A phenylalanine on a surface loop, flanked by helices rich in lysine and histidine, marks this site on a dUTPase from Periweissella. Facing it is a helical minibinder of 68 residues. All structures and outcomes here are computed predictions, not laboratory measurements.

The target sequence, possibly one domain of the protein, is: MLDTNELLRVSREYHRIVPNIRNTRFRGDDLRKICYENLDVLISRVADDAGWFKFWEIKQNVDKIKLLTDYVNGLDSILWLAQVEQWMHLVVIEADEIAKLIKFPHGDLNNHYLGLKTMTWNCYLRHSQDDYKHLFKSYLKLGLVELELTPDEIMECFKKCFNRPSTDLD

The starting binder is: SSELFAEVLFIVINASQDSEFLKEEIKELAEENPESPEEIKQDLRYIFKLFDIDDEELLDELIEIVDS

The predicted pose of the binder on its target:
Amino acid sequence: MLDTNELLRVSREYHRIVPNIRNTRFRGDDLRKICYENLDVLISRVADDAGWFKFWEIKQNVDKIKLLTDYVNGLDSILWLAQVEQWMHLVVIEADEIAKLIKFPHGDLNNHYLGLKTMTWNCYLRHSQDDYKHLFKSYLKLGLVELELTPDEIMECFKKCFNRPSTDLD
Amino acid sequence: SSELFAEVLFIVINASQDSEFLKEEIKELAEENPESPEEIKQDLRYIFKLFDIDDEELLDELIEIVDS
Repeated sequence: MLDTNELLRVSREYHRIVPNIRNTRFRGDDLRKICYENLDVLISRVADDAGWFKFWEIKQNVDKIKLLTDYVNGLDSILWLAQVEQWMHLVVIEADEIAKLIKFPHGDLNNHYLGLKTMTWNCYLRHSQDDYKHLFKSYLKLGLVELELTPDEIMECFKKCFNRPSTDLD
Repeated sequence: SSELFAEVLFIVINASQDSEFLKEEIKELAEENPESPEEIKQDLRYIFKLFDIDDEELLDELIEIVDS
């Protein structure tokens, strides 16, 4: 099962340790712009990895490791946005809500991509918590339904990329 | 309130390939927001135009669902 509370916990610890994040909190508008730019780039990278729009190429194989890694980095970027915007309460998603999300049909990936970008920039431009909440859900649906990534793959890769081992070894 | 746009957008982009699923999600949204039918309809029209969803019959059906 995808555990959004655990993902947030791991993301928070990771971004607490990075010294430059701490310094940029006193210049919030710069950090805020950088986080949205980072997310926007990563959404584009995921689309490039999956390649659904590249009709001019012979599509034989997707680099699953690169796709999963870029997807997970984008997931962290969304969770990091919640920390920067002070919206961490919006990433608490109940298991029944995730189950409903997984029941959504496959969609038009071009519209999904455009929708993710629309929600991202509406969120930035309007300080919109509703756009953020639906951006997060839409990004989860992209991974779980459209890209067919499993919760276990996402959790394992996320922890590999962002988890800092506890020093409480006893 | 103007907070429905993101939810209408989410439903449309994530269900657009399955019209019966989309209709059910819009019906549920309208039932949960009985005070805002005009906003939902305006958001549907705008989103269909913005994303070049060329299916006027589907849009009309969704509008009728919101009105019902």

The loop phenylalanine is the target's Phe104. Every residue numbered 100 or higher belongs to the target, and all changes are in the binder. Each variant is made from and compared with the baseline, the best design up to that point.

What follows from changing Glu3 to Tyr, Glu7 to Ala and Glu28 to Pro? The modelled interaction gets weaker. Tyr3 stays against the target's Asp130 without the old charge repulsion, but Ala7 only grazes His134, and Pro28 gives up a salt bridge to Lys100. Those losses may outweigh the relief, and proline could also strain the second helix.

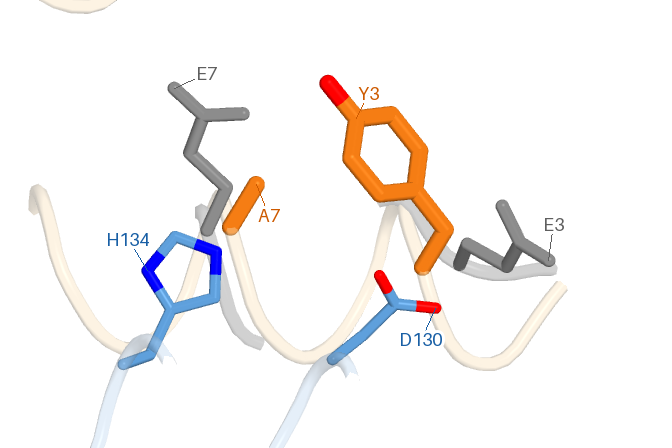
Glu3 to Tyr and Glu7 to Ala near Asp130 and His134, with old side chains gray, new ones orange and target residues blue. These views use one predicted model apiece and draw its polar contacts as dashes; only those that persist from model to model count as bonds in the text.

How does the binder fare with Glu3 to Asp, Glu7 to Asp and Phe10 to Glu? Predicted affinity falls sharply, and the binder can no longer be placed reliably. In the baseline, Phe10 of the first helix nestles among the target's Leu101, Phe104, His134, Lys137 and Ser138. Putting a charge in place of that ring is the likeliest cause, though the shortened acids may contribute.

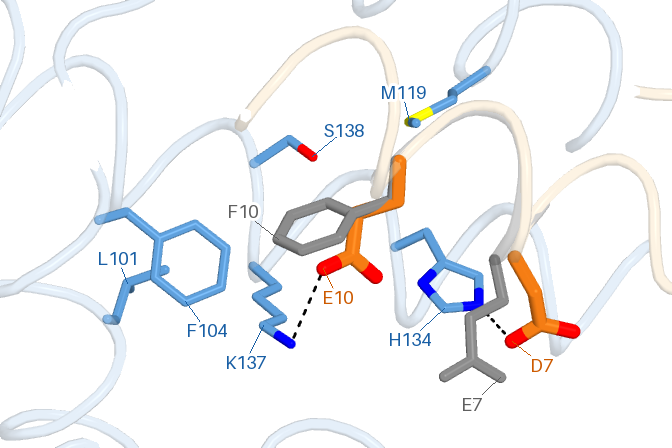
Phe10 to Glu and Glu7 to Asp, with Leu101, Phe104, His134 and Lys137.

What about Ala6 to Gly, Phe10 to Leu and Asn14 to Asp? The combination is predicted to be highly damaging, and its position on the target is uncertain. Leucine is hydrophobic but lacks the broad face of Phe10. The variant also alters Asn14, which touches Phe104 and hydrogen-bonds to Lys141, and trims Ala6 beside Asp130, Asp131 and His134, so no single change can be blamed.

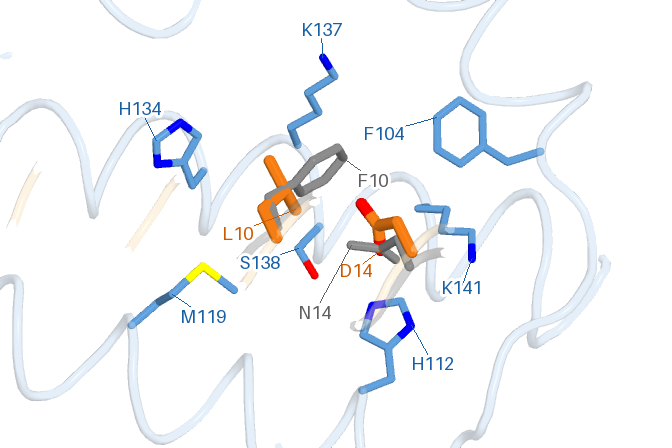
Phe10 to Leu and Asn14 to Asp, with Phe104, His134 and Lys141.

What happens with Ala6 to Gly, Gln17 to Glu and Glu35 to Asp? The modelled interface deteriorates. Gly6 keeps only a faint touch on His134, although Glu7 gains a hydrogen bond there and Ser2 meets Arg126. Glu17 still lies against the target's His106 and Gly107 but brings a negative charge close to Asp108, a plausible penalty. Position 35 has no lasting contact in either form.

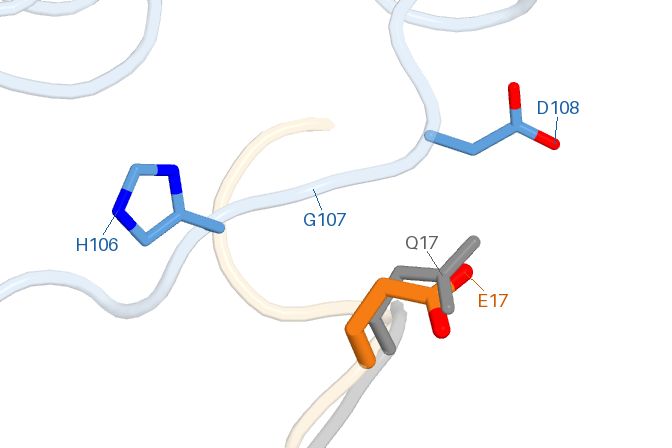
Gln17 to Glu beside His106, Gly107 and Asp108.

Where do Asn14 to Thr and Glu25 to Tyr lead? Predicted affinity falls. Thr14 keeps a backbone hydrogen bond to Lys141 but leaves Phe104, as does Ala15, and Tyr25 hardly reaches that ring. Both Glu25 and Glu28 lose their salt bridges to Lys100. A new hydrogen bond from Glu7 to His134 apparently cannot make up for this.

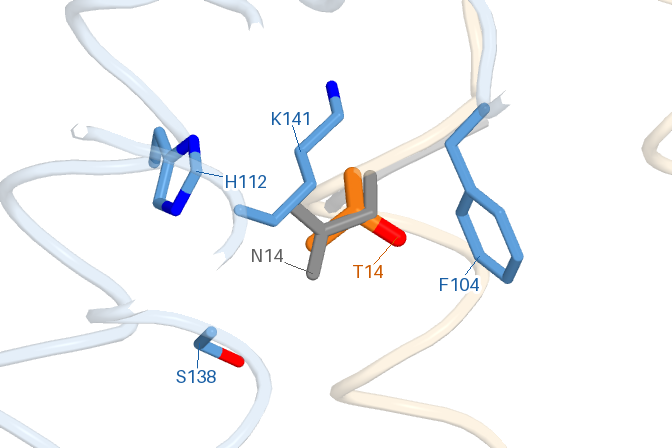
Asn14 to Thr among Phe104, His112, Ser138 and Lys141.

What is the effect of Ser2 to Gly with Gln42 to Arg? The modelled interaction gets stronger, and this variant becomes the baseline. Neither position, one at the chain's start and one in the third helix, holds a steady contact before or after. Glu3 stops resting against Asp130, but the contacts offer no clear explanation for the gain.

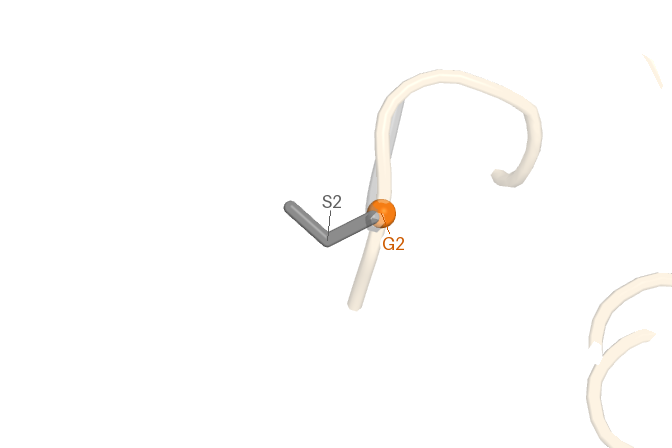
Ser2 to Gly, with no target residue near enough to draw.

How do Glu3 to Leu, Leu9 to Met and Glu25 to Asp compare? Predicted affinity drops steeply, and no dependable binding arrangement emerges. In the baseline, Glu3 is near Asp130, Leu9 rests on Thr118 and Met119, and Glu25 spans Lys100 and Phe104. A more flexible methionine or a shorter acid could fit less well, but the effects cannot be separated.

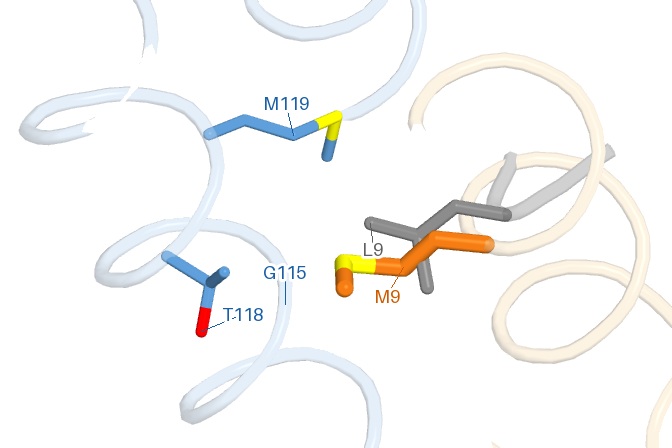
Leu9 to Met, with Gly115, Thr118 and Met119.

What comes of Phe10 to Tyr together with Phe51 to Tyr? The modelled interface deteriorates badly. Tyr10 keeps most of its neighbours but loses Leu101. Tyr51, in the third helix, stays against Asn111, Leu114 and Gly115 and adds hydrogen bonds to Thr118 and the Leu114 backbone. Extra hydrogen bonds are evidently no guarantee: burying a hydroxyl costs it its water, and the pocket around position 10 may have little room for one.

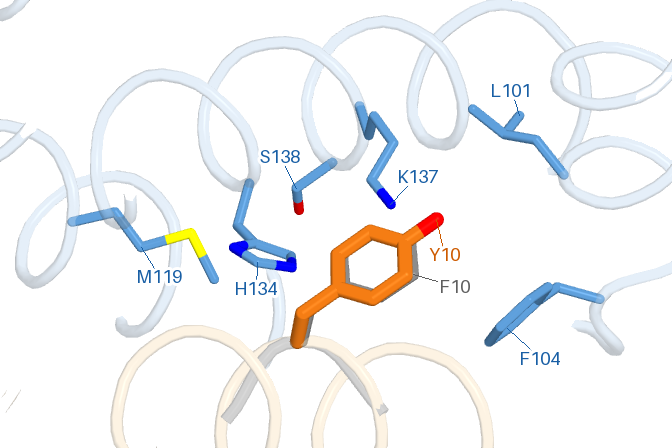
Phe10 to Tyr among Leu101, Phe104, His134, Lys137 and Ser138.

And Ser1 to Thr, Phe10 to Leu and Phe51 to Lys? The modelled interaction gets much weaker, leaving the binder's placement in doubt. Ser1 has no regular partner on the target, so suspicion falls on the two lost rings. Leucine probably underfills the Phe10 pocket, while lysine brings a charge to the uncharged patch that Phe51 covers.

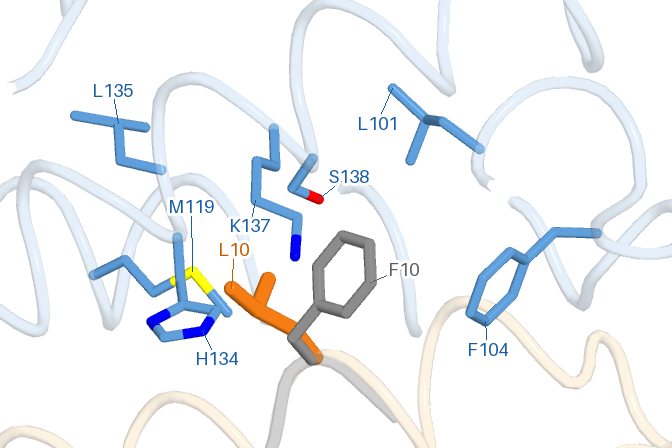
Phe10 to Leu, laid onto the baseline's pose, with Leu101, Phe104 and His134.

What do Ala6 to Asn, Asn14 to Leu and Phe51 to Ala do? They are predicted to be severely damaging, and the complex cannot be modelled with confidence. Asparagine adds bulk near Asp130 and His134, leucine removes a polar side chain beside Lys141, and alanine is too short to cover the Phe51 patch. Any of these could matter.

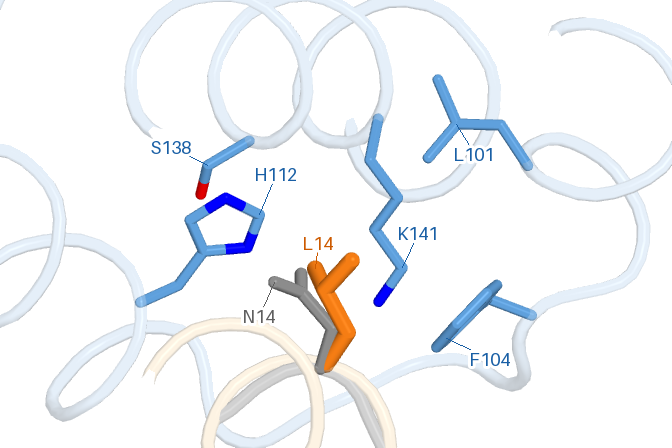
Asn14 to Leu, laid onto the baseline's pose, with Phe104, His112 and Lys141.

What does Ala6 to Glu do alone? Predicted affinity falls a long way. The alanine sits close against Asp130, Asp131 and His134. The glutamate reaches further, gaining a hydrogen bond to Asn122 and a salt bridge to Arg126, but it places its charge beside Asp131. Repulsion and crowding in this tight spot probably cost more than the new bonds return.

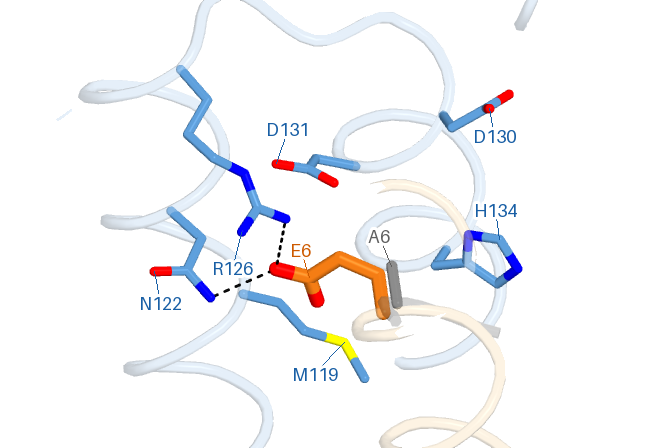
Ala6 to Glu, with Asn122, Arg126, Asp130, Asp131 and His134.

And what does Ala6 to Gly do alone? It is predicted to be advantageous and is carried into the baseline. Side-chain packing gives way to backbone hydrogen bonds from Gly6 and Glu7 to Asp130, although Glu7's charge now lies near that acid and Asn14 loses its backbone bond to Lys141. Removing the methyl group plausibly lets the start of the helix approach the aspartate. The earlier Gly6 variants may have suffered from their accompanying changes, though they also had a different baseline.

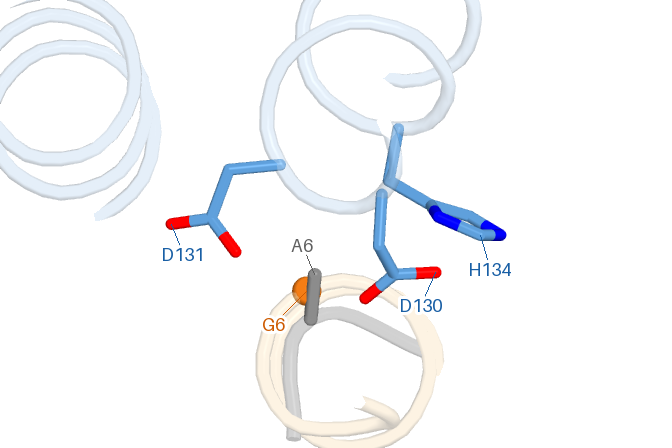
Ala6 to Gly beside Asp130, Asp131 and His134.

How does the design respond to Pro37 to Lys? The change is predicted to be tolerated, with no clear gain, so the baseline stands. Neither residue at this third-helix position engages the target, and a new contact between Gln17 and His106 makes little apparent difference.

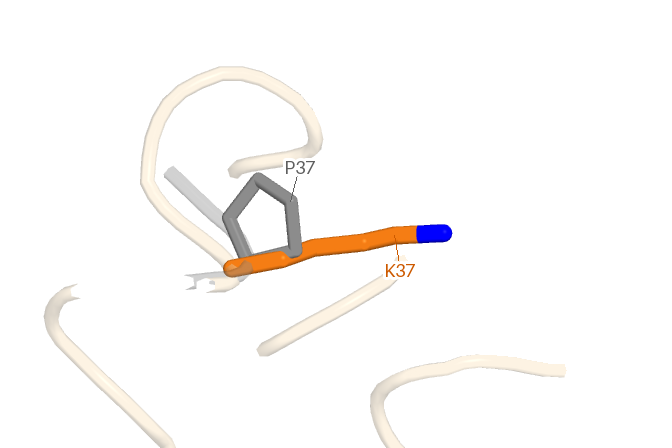
Pro37 to Lys, with no target residue within drawing range.

What results from Glu7 to Arg and Leu9 to Phe? The modelled interaction weakens greatly, with no trustworthy docking position. Glu7 lies against His134 and bonds to Asp130 through its backbone. Arginine might seem a good match for that aspartate, but either it disturbs this arrangement or the larger Phe9 crowds Thr118 and Met119, or both.

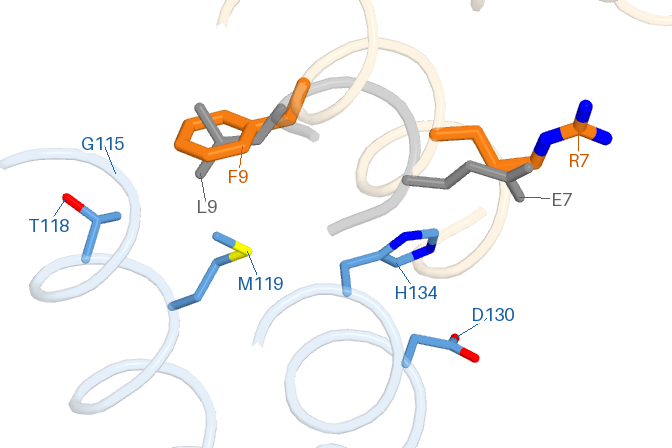
Leu9 to Phe and Glu7 to Arg, with Thr118, Met119, Asp130 and His134.

What if Glu3 goes to Tyr, Glu25 to Leu and Glu28 to Ser? Predicted affinity falls heavily. Position 3 only brushes Asp130 either way. Leu25 keeps contact with Phe104, but both salt bridges to Lys100 vanish, Ala15 leaves Phe104 and Phe21 leaves Lys103. The glutamates seem to hold the second helix against this edge of the site.

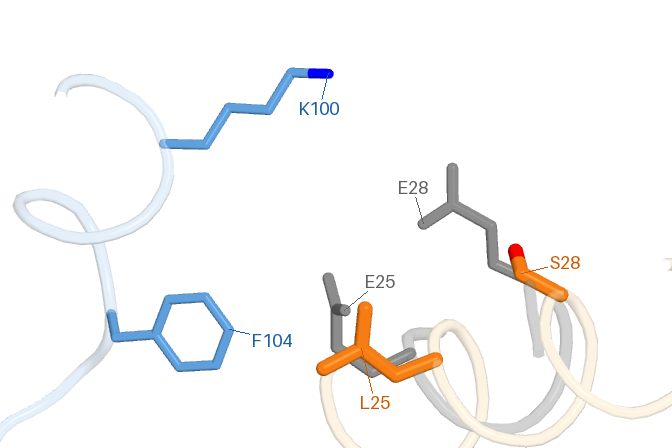
Glu25 to Leu and Glu28 to Ser, with Lys100 and Phe104.

How do Gln17 to Ser, Glu39 to Asp and Leu50 to Gln turn out? The modelled interface improves, and all three changes join the baseline. Gln17 merely leans on Gly107, whereas the short serine hydrogen-bonds to the backbone of His106 in the target's loop. Glu7 also gains a backbone bond to His134. Positions 39 and 50 stay clear of the target, making serine the natural explanation, though it is not tested alone.

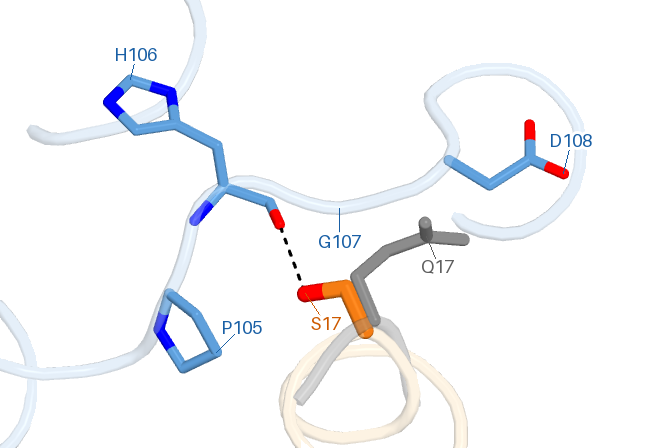
Gln17 to Ser beside Pro105, His106, Gly107 and Asp108.

What is the result of Asn14 to His, Ser17 to Ala and Glu57 to Lys? Predicted affinity is essentially unchanged, and the baseline is kept. His14 preserves the contacts with Phe104 and Lys141, reaches His112 and adds a hydrogen bond to Ser138. Ala17 trades the His106 bond for a touch on Pro105, while Ile13 leaves His112 and Asp18 leaves Pro105. Gains and losses may cancel; position 57 is off the interface.

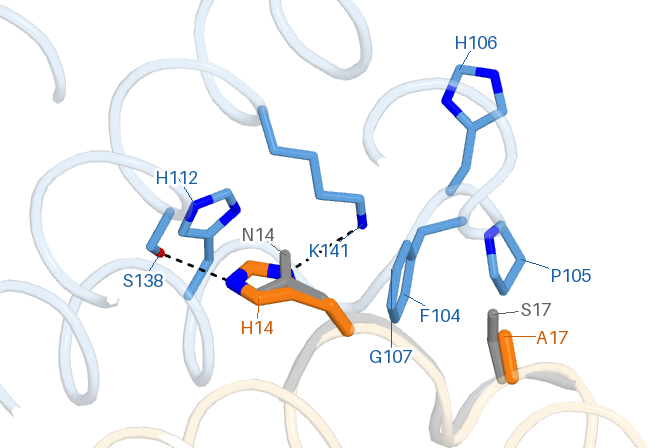
Asn14 to His and Ser17 to Ala, with Phe104, Pro105, His106, Ser138 and Lys141.

What about Phe5 to Ile with Glu7 to Leu? The modelled interaction gets weaker. Phe5's backbone bond to Asp130 is lost, and isoleucine only skims that region. Leu7 removes the like-charge pairing with Asp130 and keeps its backbone bond there, but it loses the one to His134. Backbone fit may count for more here than charge relief.

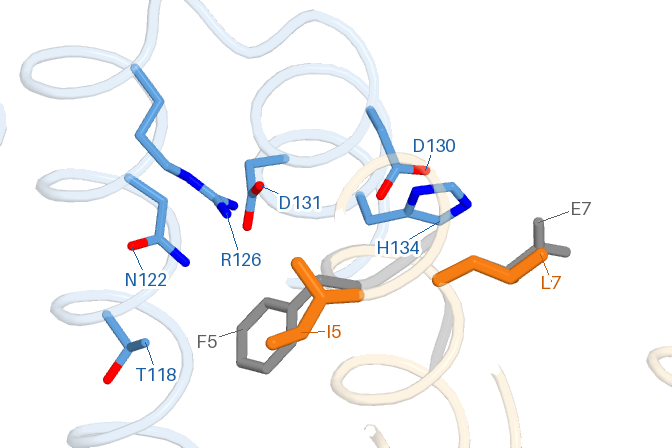
Glu7 to Leu and Phe5 to Ile, with Arg126, Asp130, Asp131 and His134.

How do Asp52 to Gly and Asp54 to Asn affect the design? They are predicted to be tolerated but bring no clear benefit, and are not kept. Both lie in the loop after the third helix and make no sustained contact with the target before or after.

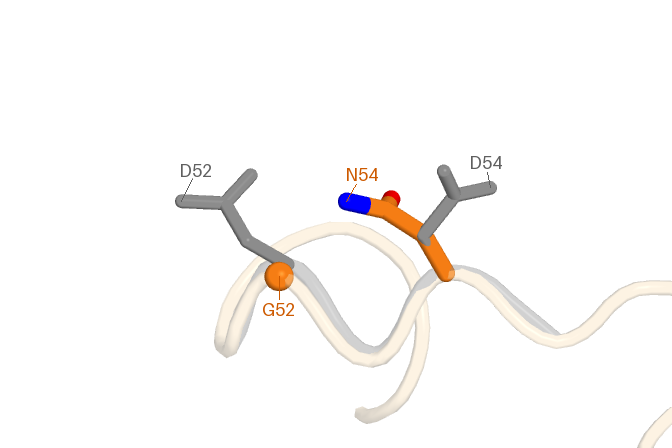
Asp52 to Gly and Asp54 to Asn, with no target residue close enough to appear.

The best design overall carries Ser2 to Gly, Ala6 to Gly, Gln17 to Ser, Glu39 to Asp, Gln42 to Arg and Leu50 to Gln. Its interface is confidently modelled, and its predicted binding is far better than that of the starting binder.

Its sequence is: SGELFGEVLFIVINASSDSEFLKEEIKELAEENPESPEDIKRDLRYIFKQFDIDDEELLDELIEIVDS

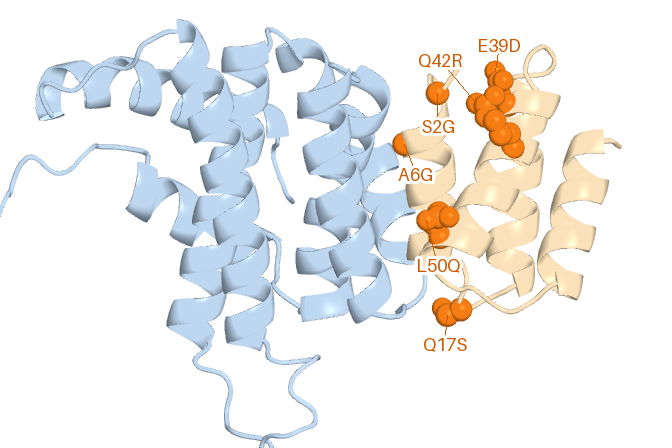
The final complex, with the target pale blue, the binder pale orange and side chains that differ from the start as orange spheres.

The predictions favor a hydrophobic centre: Phe10 in the pocket beside the target's Phe104, Leu9 against Thr118 and Met119, Ile13 by Asn111 and His112, Phe21 along the Phe104 loop, and Phe51 over Leu114 and Gly115. Every variant altering Leu9, Phe10 or Phe51 fares far worse, although each includes other changes.

Around that centre, they favor glycine at position 6, where the backbone of residues 5 to 7 bonds to Asp130, with glutamate retained at 7. Position 14 appears to suit asparagine or histidine, which can both touch Phe104 and bond to Lys141. Position 17 appears to suit a small residue such as serine, and glutamates at 25 and 28 pair with Lys100. The models argue against bulk or negative charge at 6, an acid at 17 near Asp108, replacing either interface ring at 10 or 51, and giving up the Lys100 salt bridges.